Researcher: A target aspartate stands out at this site, sitting on a helix with an antibody loop gathered around it. The target is the transcriptional regulator TrmB from Candidatus Roizmanbacteria, possibly just one domain, and the binder is an antibody Fv.

Target sequence: MKKILKKIGLTDNEAKLYIVALRNGPVTITTLAKNAGIKRTTTYSCVSNLKEKGLLSEGKIQKEKIYKAVDPDVLIDIVKTNQEKWHECQKELETIVPQLKAVINNKANISKIEIYEGLKIYGI

Starting binder: VH: QVQLLESGAELARPGASVKLSCKASGYTYPGYLIQWVRQRPGQGLEWIGAIYLHSGNPRYSQKFKGKATLTADTSSSTASMQLSSLASEDSAVYYCARLGQGKGYWGQGTSVTVSS VL: DIQMTQSPSSLSASLGGKVTITCKANQDIYSRLAWYQHKPGKGPRLLIYYGDELKSGISSRFSGSGSGRDYSFSISNLEPEDAATYYCLQEFNRPLTFGGGTKLEIK

Structure prediction before any mutation:
């Protein structure tokens, strides 16, 4: 369960927190942190990231924020959307690679193949 | 700014099908969800379902399973709803919308009239 | 499914007055509630979200309050343009559900 969430792009802590939210229903940051065994400060950033990824939704009870796990069927939508995004990235790279090769051929210092840190692509 | 442009009014016979479209313009993002809502004459608003624009995966209200079929075309940023086996009860205004998390963008509505 | 009971179904009020509309859910919805204004021939307009958050560009004459299952929406200093049907919408769980609506007339 946690392994596949990490493959989708969740950190270890994000995956733990999502699972805790699934089990407990709507909960506060304090309850999330306690039940996941994660520091409160780290929990705030993980919750922010999970909200941005569409995996937690925010509500409130009186004046206190609570967080609910989004229905797991959204995980399939995330994967399908990422597949399409990578396909588009591939198409763009096919047009850009010749331009990048031209930069090498303009007598810049020859170096080993550079890894593009912004897109962590499996097997590269 | 996001705008939702719906297709034009439809007149149909009982038993026919119609397909309504909703084109999103402005900024859209990979998790963009298009909602469908209907309003029958003299009635309130009813949620039909939703579709993720970029994944094409739909969700349906139980009431509308078998009646509505949602699809999406990512390249044109267009969501579509097919209404099948039309009956007089399906005469309504149909809205597409982007709802939730402080968002409330709606199309103008598409009138569907089913008459013999 | 979450049921939303909206009251009253219709309402008449004078210019410059104040009205209050309520929605009650049959379960906690954790302030995942929006208020919409709907006029014939147009799409609904979002006024309030998360129970009490005023949408950007919307007059502060509109307000929302409540938590849990019980929510209220108010319009102060009524203007002729406020004549419309108002709906609450719960956004906590699928299916999304609307209140039955409140038709507001301005005398």
């Amino acid at each position: 369960m946690k392994k596949i969430l990490k493959k989708i792009g969740l950190t270890d802590n994000e995956a733990k927190l999502y699972i805790v939210a699934l089990r407990n229903g709507p909960v506060t940051i304090t309850t999330l942190a306690k039940n996941a065994g994660i520091k409160r400060t780290t929990t705030y950033s993980c919750v922010s990231n999970l909200k941005e990824k569409g995996l937690l939704s925010e509500g409130k009870i009186q004046k206190e924020k609570i967080y609910k796990a989004v229905d797991p069927d959204v995980l399939i939508d995330i994967v399908k959307t990422n597949q399409e995004k990578w396909h588009e990235c591939q198409k763009e790279l096919e047009t850009i690679v010749p331009q990048l090769k031209a930069v090498i051929n303009n007598k810049a210092n020859i170096s080993k193949i550079e890894i593009y840190e912004g897109l962590k692509i499996y097997g590269i | 700014q996001v705008q939702l442009l719906e297709s034009g009014a439809e007149l149909a016979r009982p038993g026919a099908s119609v397909k309504l479209s909703c084109k999103a313009s402005g900024y859209t993002y990979p998790g963009y969800l298009i909602q469908w809502v209907r309003q029958r004459p003299g009635q309130g608003l009813e949620w039909i379902g939703a579709i993720y624009l970029h994944s094409g995966n739909p969700r349906y209200s139980q009431k509308f399973k078998g009646k509505a079929t949602l699809t999406a075309d990512t390249s044109s940023s267009t969501a579509s709803m097919q209404l099948s086996s039309l009956a007089s009860e399906d005469s309504a205004v149909y809205y597409c919308a982007r709802l939730g998390q402080g968002k409330g963008y709606w199309g103008q509505g598409t009138s569907v009239t089913v008459s013999s | 499914d979450i049921q939303m009971t909206q009251s009253p179904s219709s309402l008449s009020a004078s210019l410059g007055g104040k009205v209050t509309i309520t929605c009650k859910a049959n379960q906690d919805i954790y302030s995942r509630l929006a208020w919409y204004q709907h006029k014939p021939g147009k799409g609904p307009r979002l006024l309030i979200y998360y129970g009490d958050e005023l949408k950007s560009g919307i007059s502060s004459r509109f307000s929302g309050s409540g938590s849990g299952r019980d929510y209220s929406f108010s319009i102060s200093n009524l203007e002729p343009e406020d004549a419309a049907t108002y709906y609450c919408l719960q956004e906590f769980n699928r299916p999304l559900t609307f209140g039955g609506g409140t038709k507001l007339e301005i005398k």

Modeller: Every structure and binding effect here is computed, not measured at the bench. Numbering runs sequentially along each chain. That aspartate is Asp77, and heavy-chain CDR-H2 meets it and nearby Asp73. The light chain mainly faces the target's strands, around Lys60 and Lys68.

Researcher: Would the light-chain S31T variant hurt the binder's grip?

Modeller: No, predicted binding holds steady. This CDR-L1 position rests against the target's Lys60 with either small hydroxyl side chain. The pose shifts and heavy-chain contacts rearrange without net benefit, so serine stays.

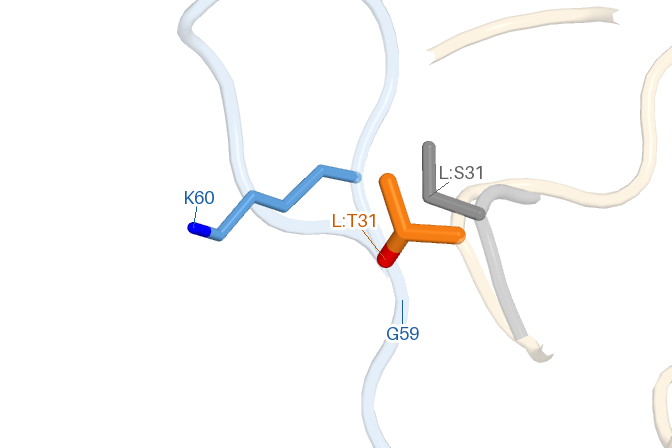
Light-chain S31T beside the target's Gly59 and Lys60, with the old side chain gray, the new one orange and target residues blue. Each close-up shows one of several predicted models, with close polar atoms joined by dashes; a bond that most other predictions lack is treated as absent in the text.

Researcher: With heavy-chain R59L/light-chain Y30N, would it hold on more firmly?

Modeller: No, far less firmly in the prediction, with no reliable pose. Heavy-chain Arg59 forms salt bridges to the target's Asp73 and Asp77, which leucine cannot. Light-chain Tyr30 lies against the target's Pro26 and Ile66, where asparagine offers less nonpolar surface. Either loss could be responsible.

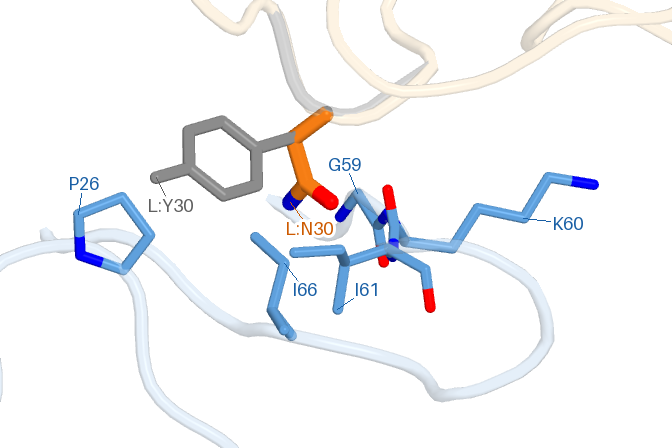
Light-chain Y30N, laid onto the earlier pose, near the target's Pro26, Lys60 and Ile66.

Researcher: How would binding shift with heavy-chain Y29S?

Modeller: It is predicted to strengthen, making this the current lead. Neither residue at this CDR-H1 position touches the target steadily, so the effect looks indirect. Removing the ring may let the loop resettle: heavy-chain Pro30 now meets the target's Ile78, and the heavy-chain Gly31 backbone hydrogen-bonds to Asp77.

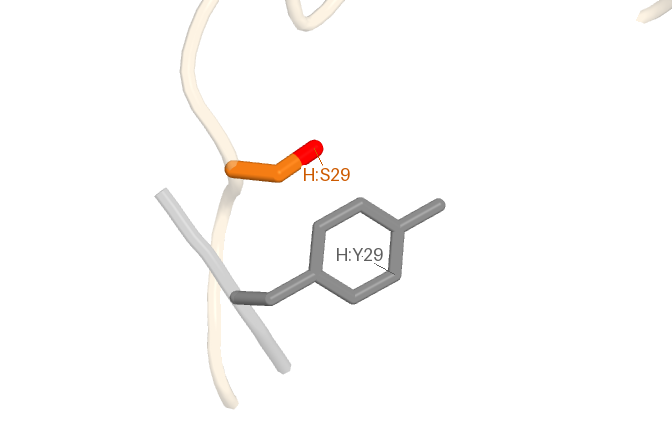
Heavy-chain Y29S, with no target residue close enough to draw.

Researcher: So if I introduce heavy-chain Q101N, does binding go down?

Modeller: No, it is expected to hold steady. The shorter CDR-H3 amide only grazes the target's Ser57, which glutamine rests against, and light-chain Arg32 loses its hydrogen bond there. Neither seems to matter much, and the lead stands.

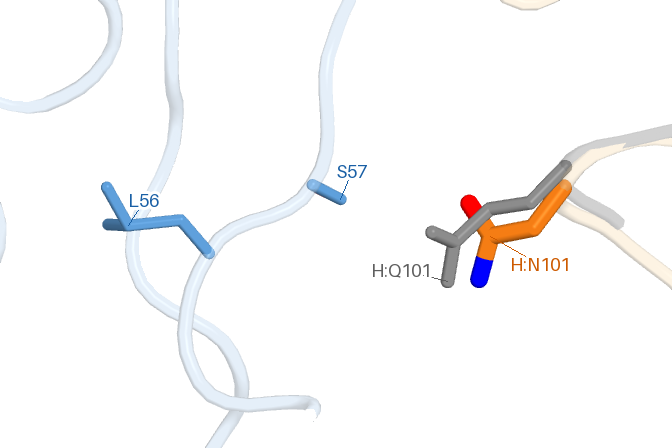
Heavy-chain Q101N near the target's Leu56 and Ser57.

Researcher: Explain briefly how light-chain N93Q changes binding.

Modeller: It erodes predicted binding. Asn93 in CDR-L3 hydrogen-bonds to the target's Lys68, while the longer glutamine scarcely reaches it, perhaps because its amide is displaced. The recent CDR-H1 contacts also disappear. Asparagine stays.

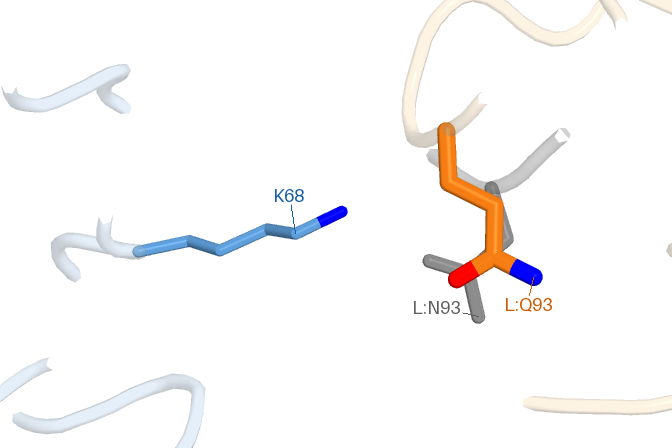
Light-chain N93Q beside the target's Lys68.

Researcher: Would heavy-chain Y52F hurt the grip?

Modeller: Yes, it should weaken binding in the model, so it is dropped. Tyr52 in CDR-H2 spans the target's Asp73, Val74 and Asp77. Phenylalanine keeps Val74 and Asp77 but loses Asp73, and nearby heavy-chain backbone bonds to Asp77 go too. The hydroxyl probably helps seat the ring on this acidic helix.

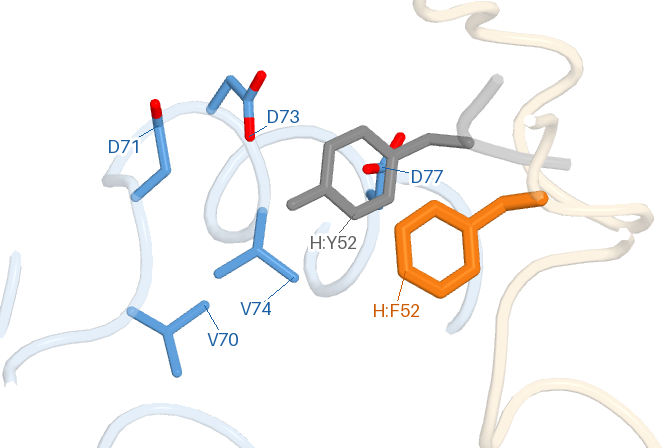
Heavy-chain Y52F near the target's Asp73, Val74 and Asp77.

Researcher: With light-chain R32W, would the binder hold on more firmly?

Modeller: Yes, more firmly by prediction, and this becomes the current lead. Arginine in CDR-L1 hydrogen-bonds to the target's Ser57 and touches Gly59. Tryptophan keeps both, bonds to the Glu58 backbone and spreads across to Ile66 and Lys68. Glycine leaves the strand surface open, which plausibly suits a broad, flat ring, and removing a positive charge near lysines may help.

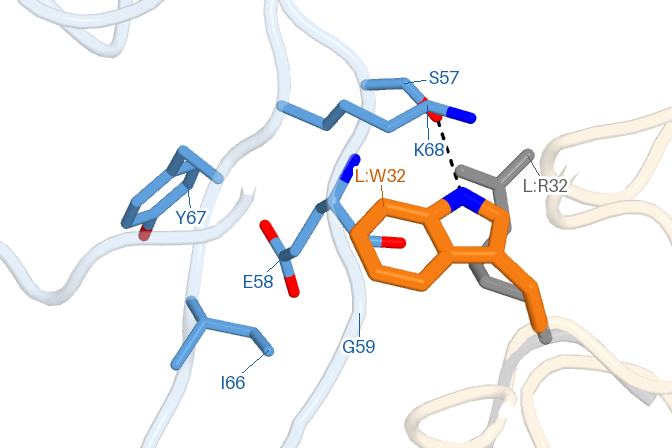
Light-chain R32W against the target's Ser57, Glu58, Gly59, Ile66 and Lys68.

Researcher: How would binding shift with heavy-chain N57I?

Modeller: It would probably not shift, the model suggests. In the current lead, this CDR-H2 asparagine only brushes the target's Asp73. Isoleucine nestles against Asp73 and Ile76, but the added contact brings no clear gain and is not kept.

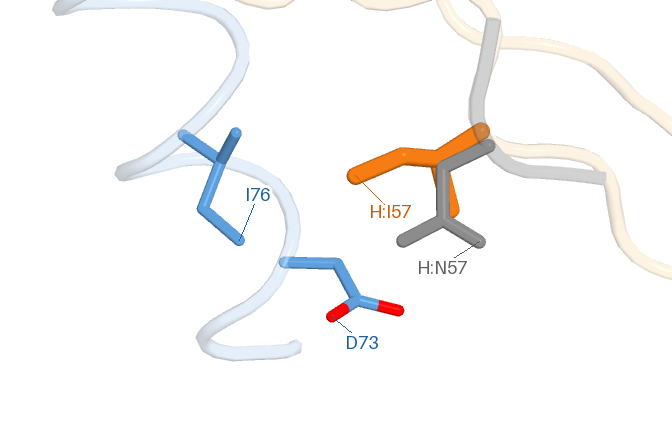
Heavy-chain N57I beside the target's Asp73 and Ile76.

Researcher: If I introduce light-chain L33F/E53Q, does binding go down?

Modeller: No, predicted binding goes up, and both mutations join the current lead. Position 33 in CDR-L1 has no steady target contact before or after, and position 53 in CDR-L2 loses a faint one with the target's Lys60. However, light-chain Tyr50 gains hydrogen bonds to the target's Glu58 and the Gly59 backbone. The pair may reposition that tyrosine, though neither mutation can be credited alone.

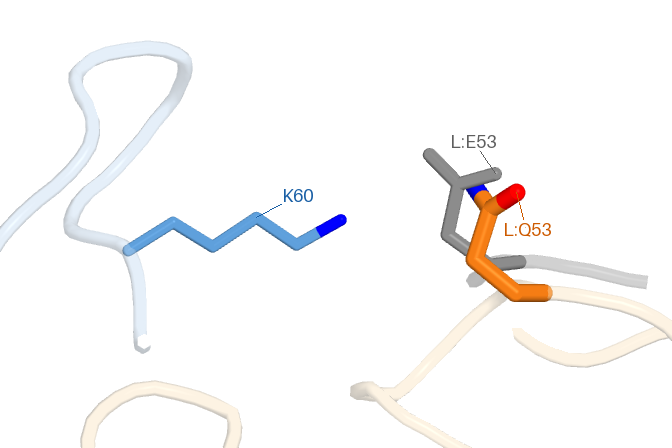
Light-chain E53Q near the target's Lys60.

Researcher: How does heavy-chain Y52H/light-chain F92N change binding?

Modeller: It erodes predicted binding severely, and the pose shifts. Heavy-chain His52 keeps the target's Asp77 but loses Asp73 and Val74. In CDR-L3, light-chain Asn92 adds a hydrogen bond to the target's Lys68 but gives up phenylalanine's contact with Pro26. Both shrink an aromatic surface, and their shares of the loss cannot be separated.

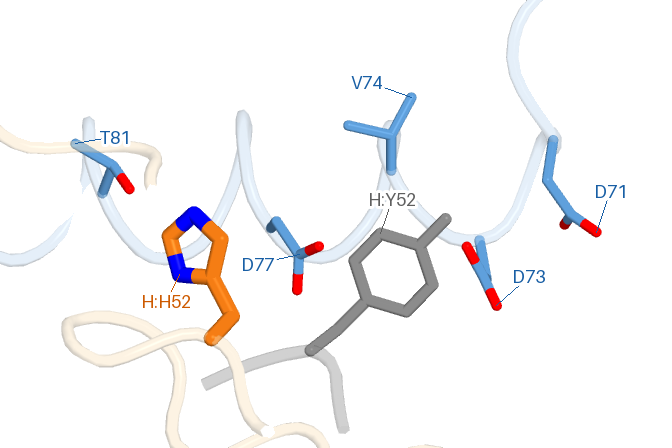
Heavy-chain Y52H near the target's Asp73, Val74 and Asp77.

Researcher: Would heavy-chain Q101N hurt the grip of the current lead?

Modeller: No, computed binding again holds steady. In this background both amides hydrogen-bond to the target's Ser57, though asparagine lies less snugly against it. Length seems unimportant here, and glutamine stays.

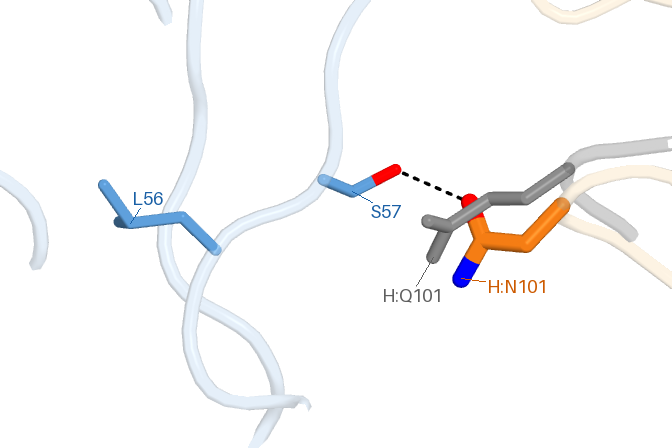
Heavy-chain Q101N beside the target's Leu56 and Ser57.

Researcher: With heavy-chain L53I/light-chain Y30P, would it hold on more firmly?

Modeller: No, it is predicted to hold far less firmly. Heavy-chain position 53 in CDR-H2 loses only a slight touch with the target's Asp77. Light-chain Tyr30 pairs backbone to backbone with the target's Lys60 and covers Ile61 and Ile66, whereas proline, lacking a backbone NH, keeps only Ile66. Light-chain Ser31 takes over the pairing, but light-chain Trp32 and Tyr50 lose bonds to Glu58. A disturbed CDR-L1 is a plausible cause, though the mutations come together.

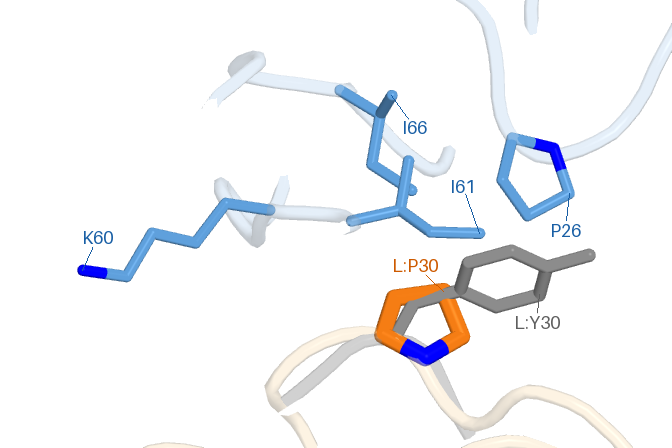
Light-chain Y30P near the target's Pro26, Lys60, Ile61 and Ile66.

Researcher: How would binding shift with heavy-chain L53V/Q101E?

Modeller: Probably not at all in the prediction, so the lead stands. Valine gives up leucine's marginal contact with the target's Asp77, and glutamate hydrogen-bonds to Ser57 as glutamine does. Light-chain Trp32 loses its bond to the Glu58 backbone at no evident cost.

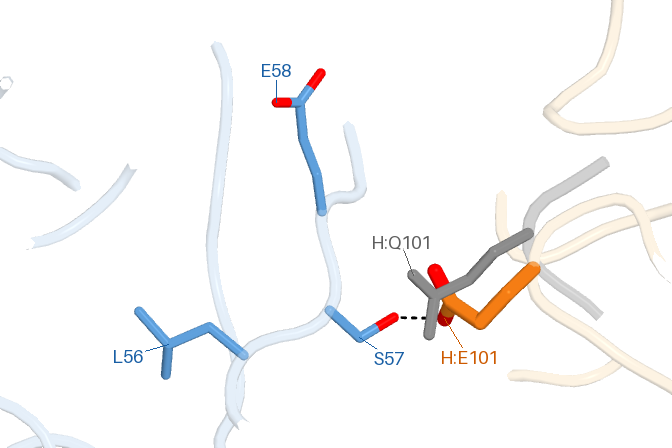
Heavy-chain Q101E near the target's Leu56, Ser57 and Glu58.

Researcher: If I introduce heavy-chain L53I/light-chain F92L, does binding go down?

Modeller: No, it is expected to hold steady, and neither is kept. Heavy-chain Ile53 skims the target's Asp77, as leucine does. Light-chain Leu92 retains the backbone bond to the target's Lys68 but loses Pro26, which light-chain Trp32 now touches, perhaps compensating. Since L53I is tolerated here, suspicion for the earlier drop falls more on Y30P.

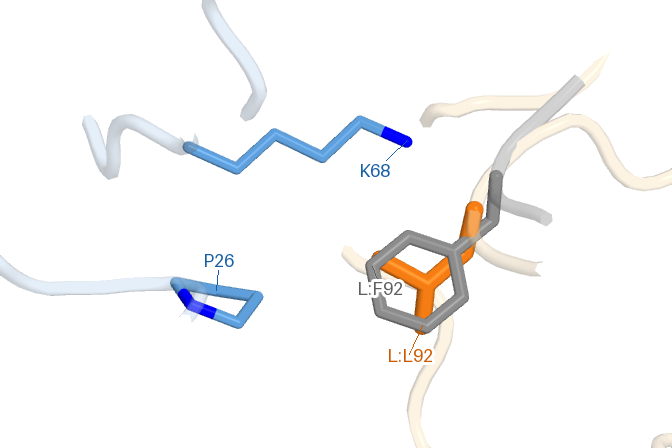
Light-chain F92L near the target's Pro26 and Lys68.

Researcher: How does heavy-chain Y52N/light-chain S31D change binding?

Modeller: It erodes modelled binding sharply. Light-chain Asp31 gains a salt bridge with the target's Lys60, but heavy-chain Asn52 loses Asp73 and Val74, and heavy-chain His54 leaves Asp77. That resembles the other replacements of Tyr52, although the aspartate could contribute to the loss.

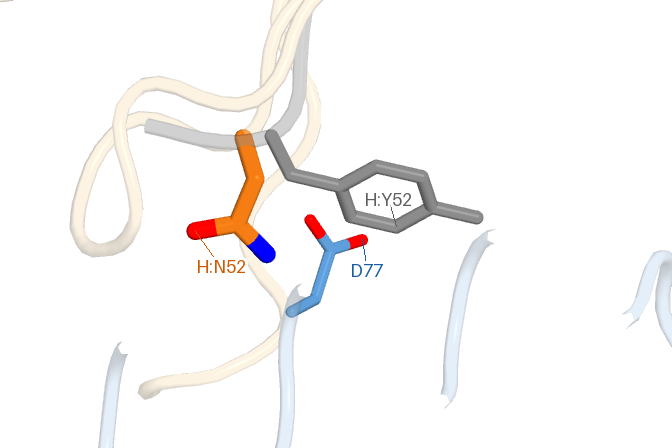
Heavy-chain Y52N near the target's Asp77, with the old binder laid onto the new pose.

Researcher: Would light-chain Y50W hurt the grip?

Modeller: No, predicted binding stays level, so tyrosine remains. Both CDR-L2 rings cover the target's Glu58, Gly59 and Lys60. Tryptophan also reaches Lys65 and bonds to the Glu58 backbone, but forfeits tyrosine's hydrogen bonds, apparently an even trade.

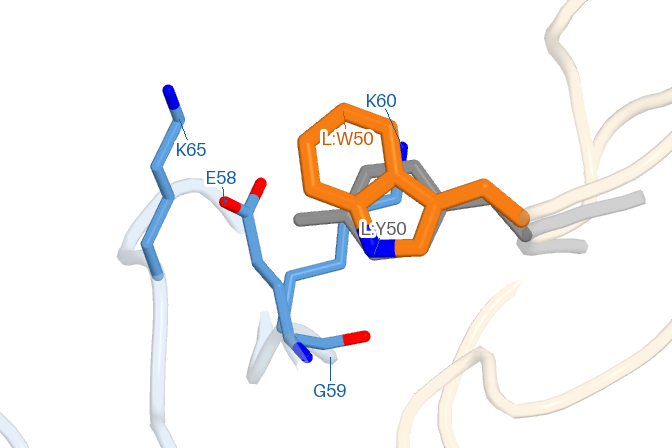
Light-chain Y50W against the target's Glu58, Gly59, Lys60 and Lys65.

Researcher: Which design comes out best overall?

Modeller: The one with heavy-chain Y29S and light-chain R32W/L33F/E53Q. It is predicted to bind far better than the start, with moderate confidence in the interface.

Final binder: VH: QVQLLESGAELARPGASVKLSCKASGYTSPGYLIQWVRQRPGQGLEWIGAIYLHSGNPRYSQKFKGKATLTADTSSSTASMQLSSLASEDSAVYYCARLGQGKGYWGQGTSVTVSS VL: DIQMTQSPSSLSASLGGKVTITCKANQDIYSWFAWYQHKPGKGPRLLIYYGDQLKSGISSRFSGSGSGRDYSFSISNLEPEDAATYYCLQEFNRPLTFGGGTKLEIK

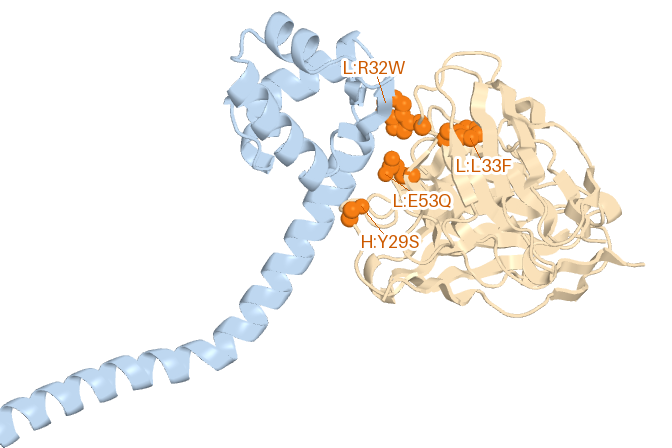
The final complex, with the target pale blue, the binder pale orange and side chains that differ from the start as orange spheres.

Researcher: What does this target want from a binder?

Modeller: On its acidic patch, the predictions favor heavy-chain Tyr52 across the target's Asp73, Val74 and Asp77, with a positive heavy-chain Arg59 paired to Asp71 and Asp73. On the strands they favor broad light-chain rings: Trp32 over the target's Gly59, tyrosine or tryptophan at 50, and Tyr30 with its backbone paired to Lys60. Near the target's Lys68, they prefer asparagine to glutamine at light-chain 93 and accept phenylalanine or leucine at 92.

Positions without direct contact deserve attention too, as heavy-chain Ser29 and the light-chain Phe33/Gln53 pair suggest. Heavy-chain 53, 57 and 101 tolerate the replacements tried. The predictions argue against replacing heavy-chain Tyr52, even with phenylalanine. On evidence from paired mutations only, they also discourage removing heavy-chain Arg59, putting asparagine at light-chain 92, or putting proline or asparagine at light-chain 30.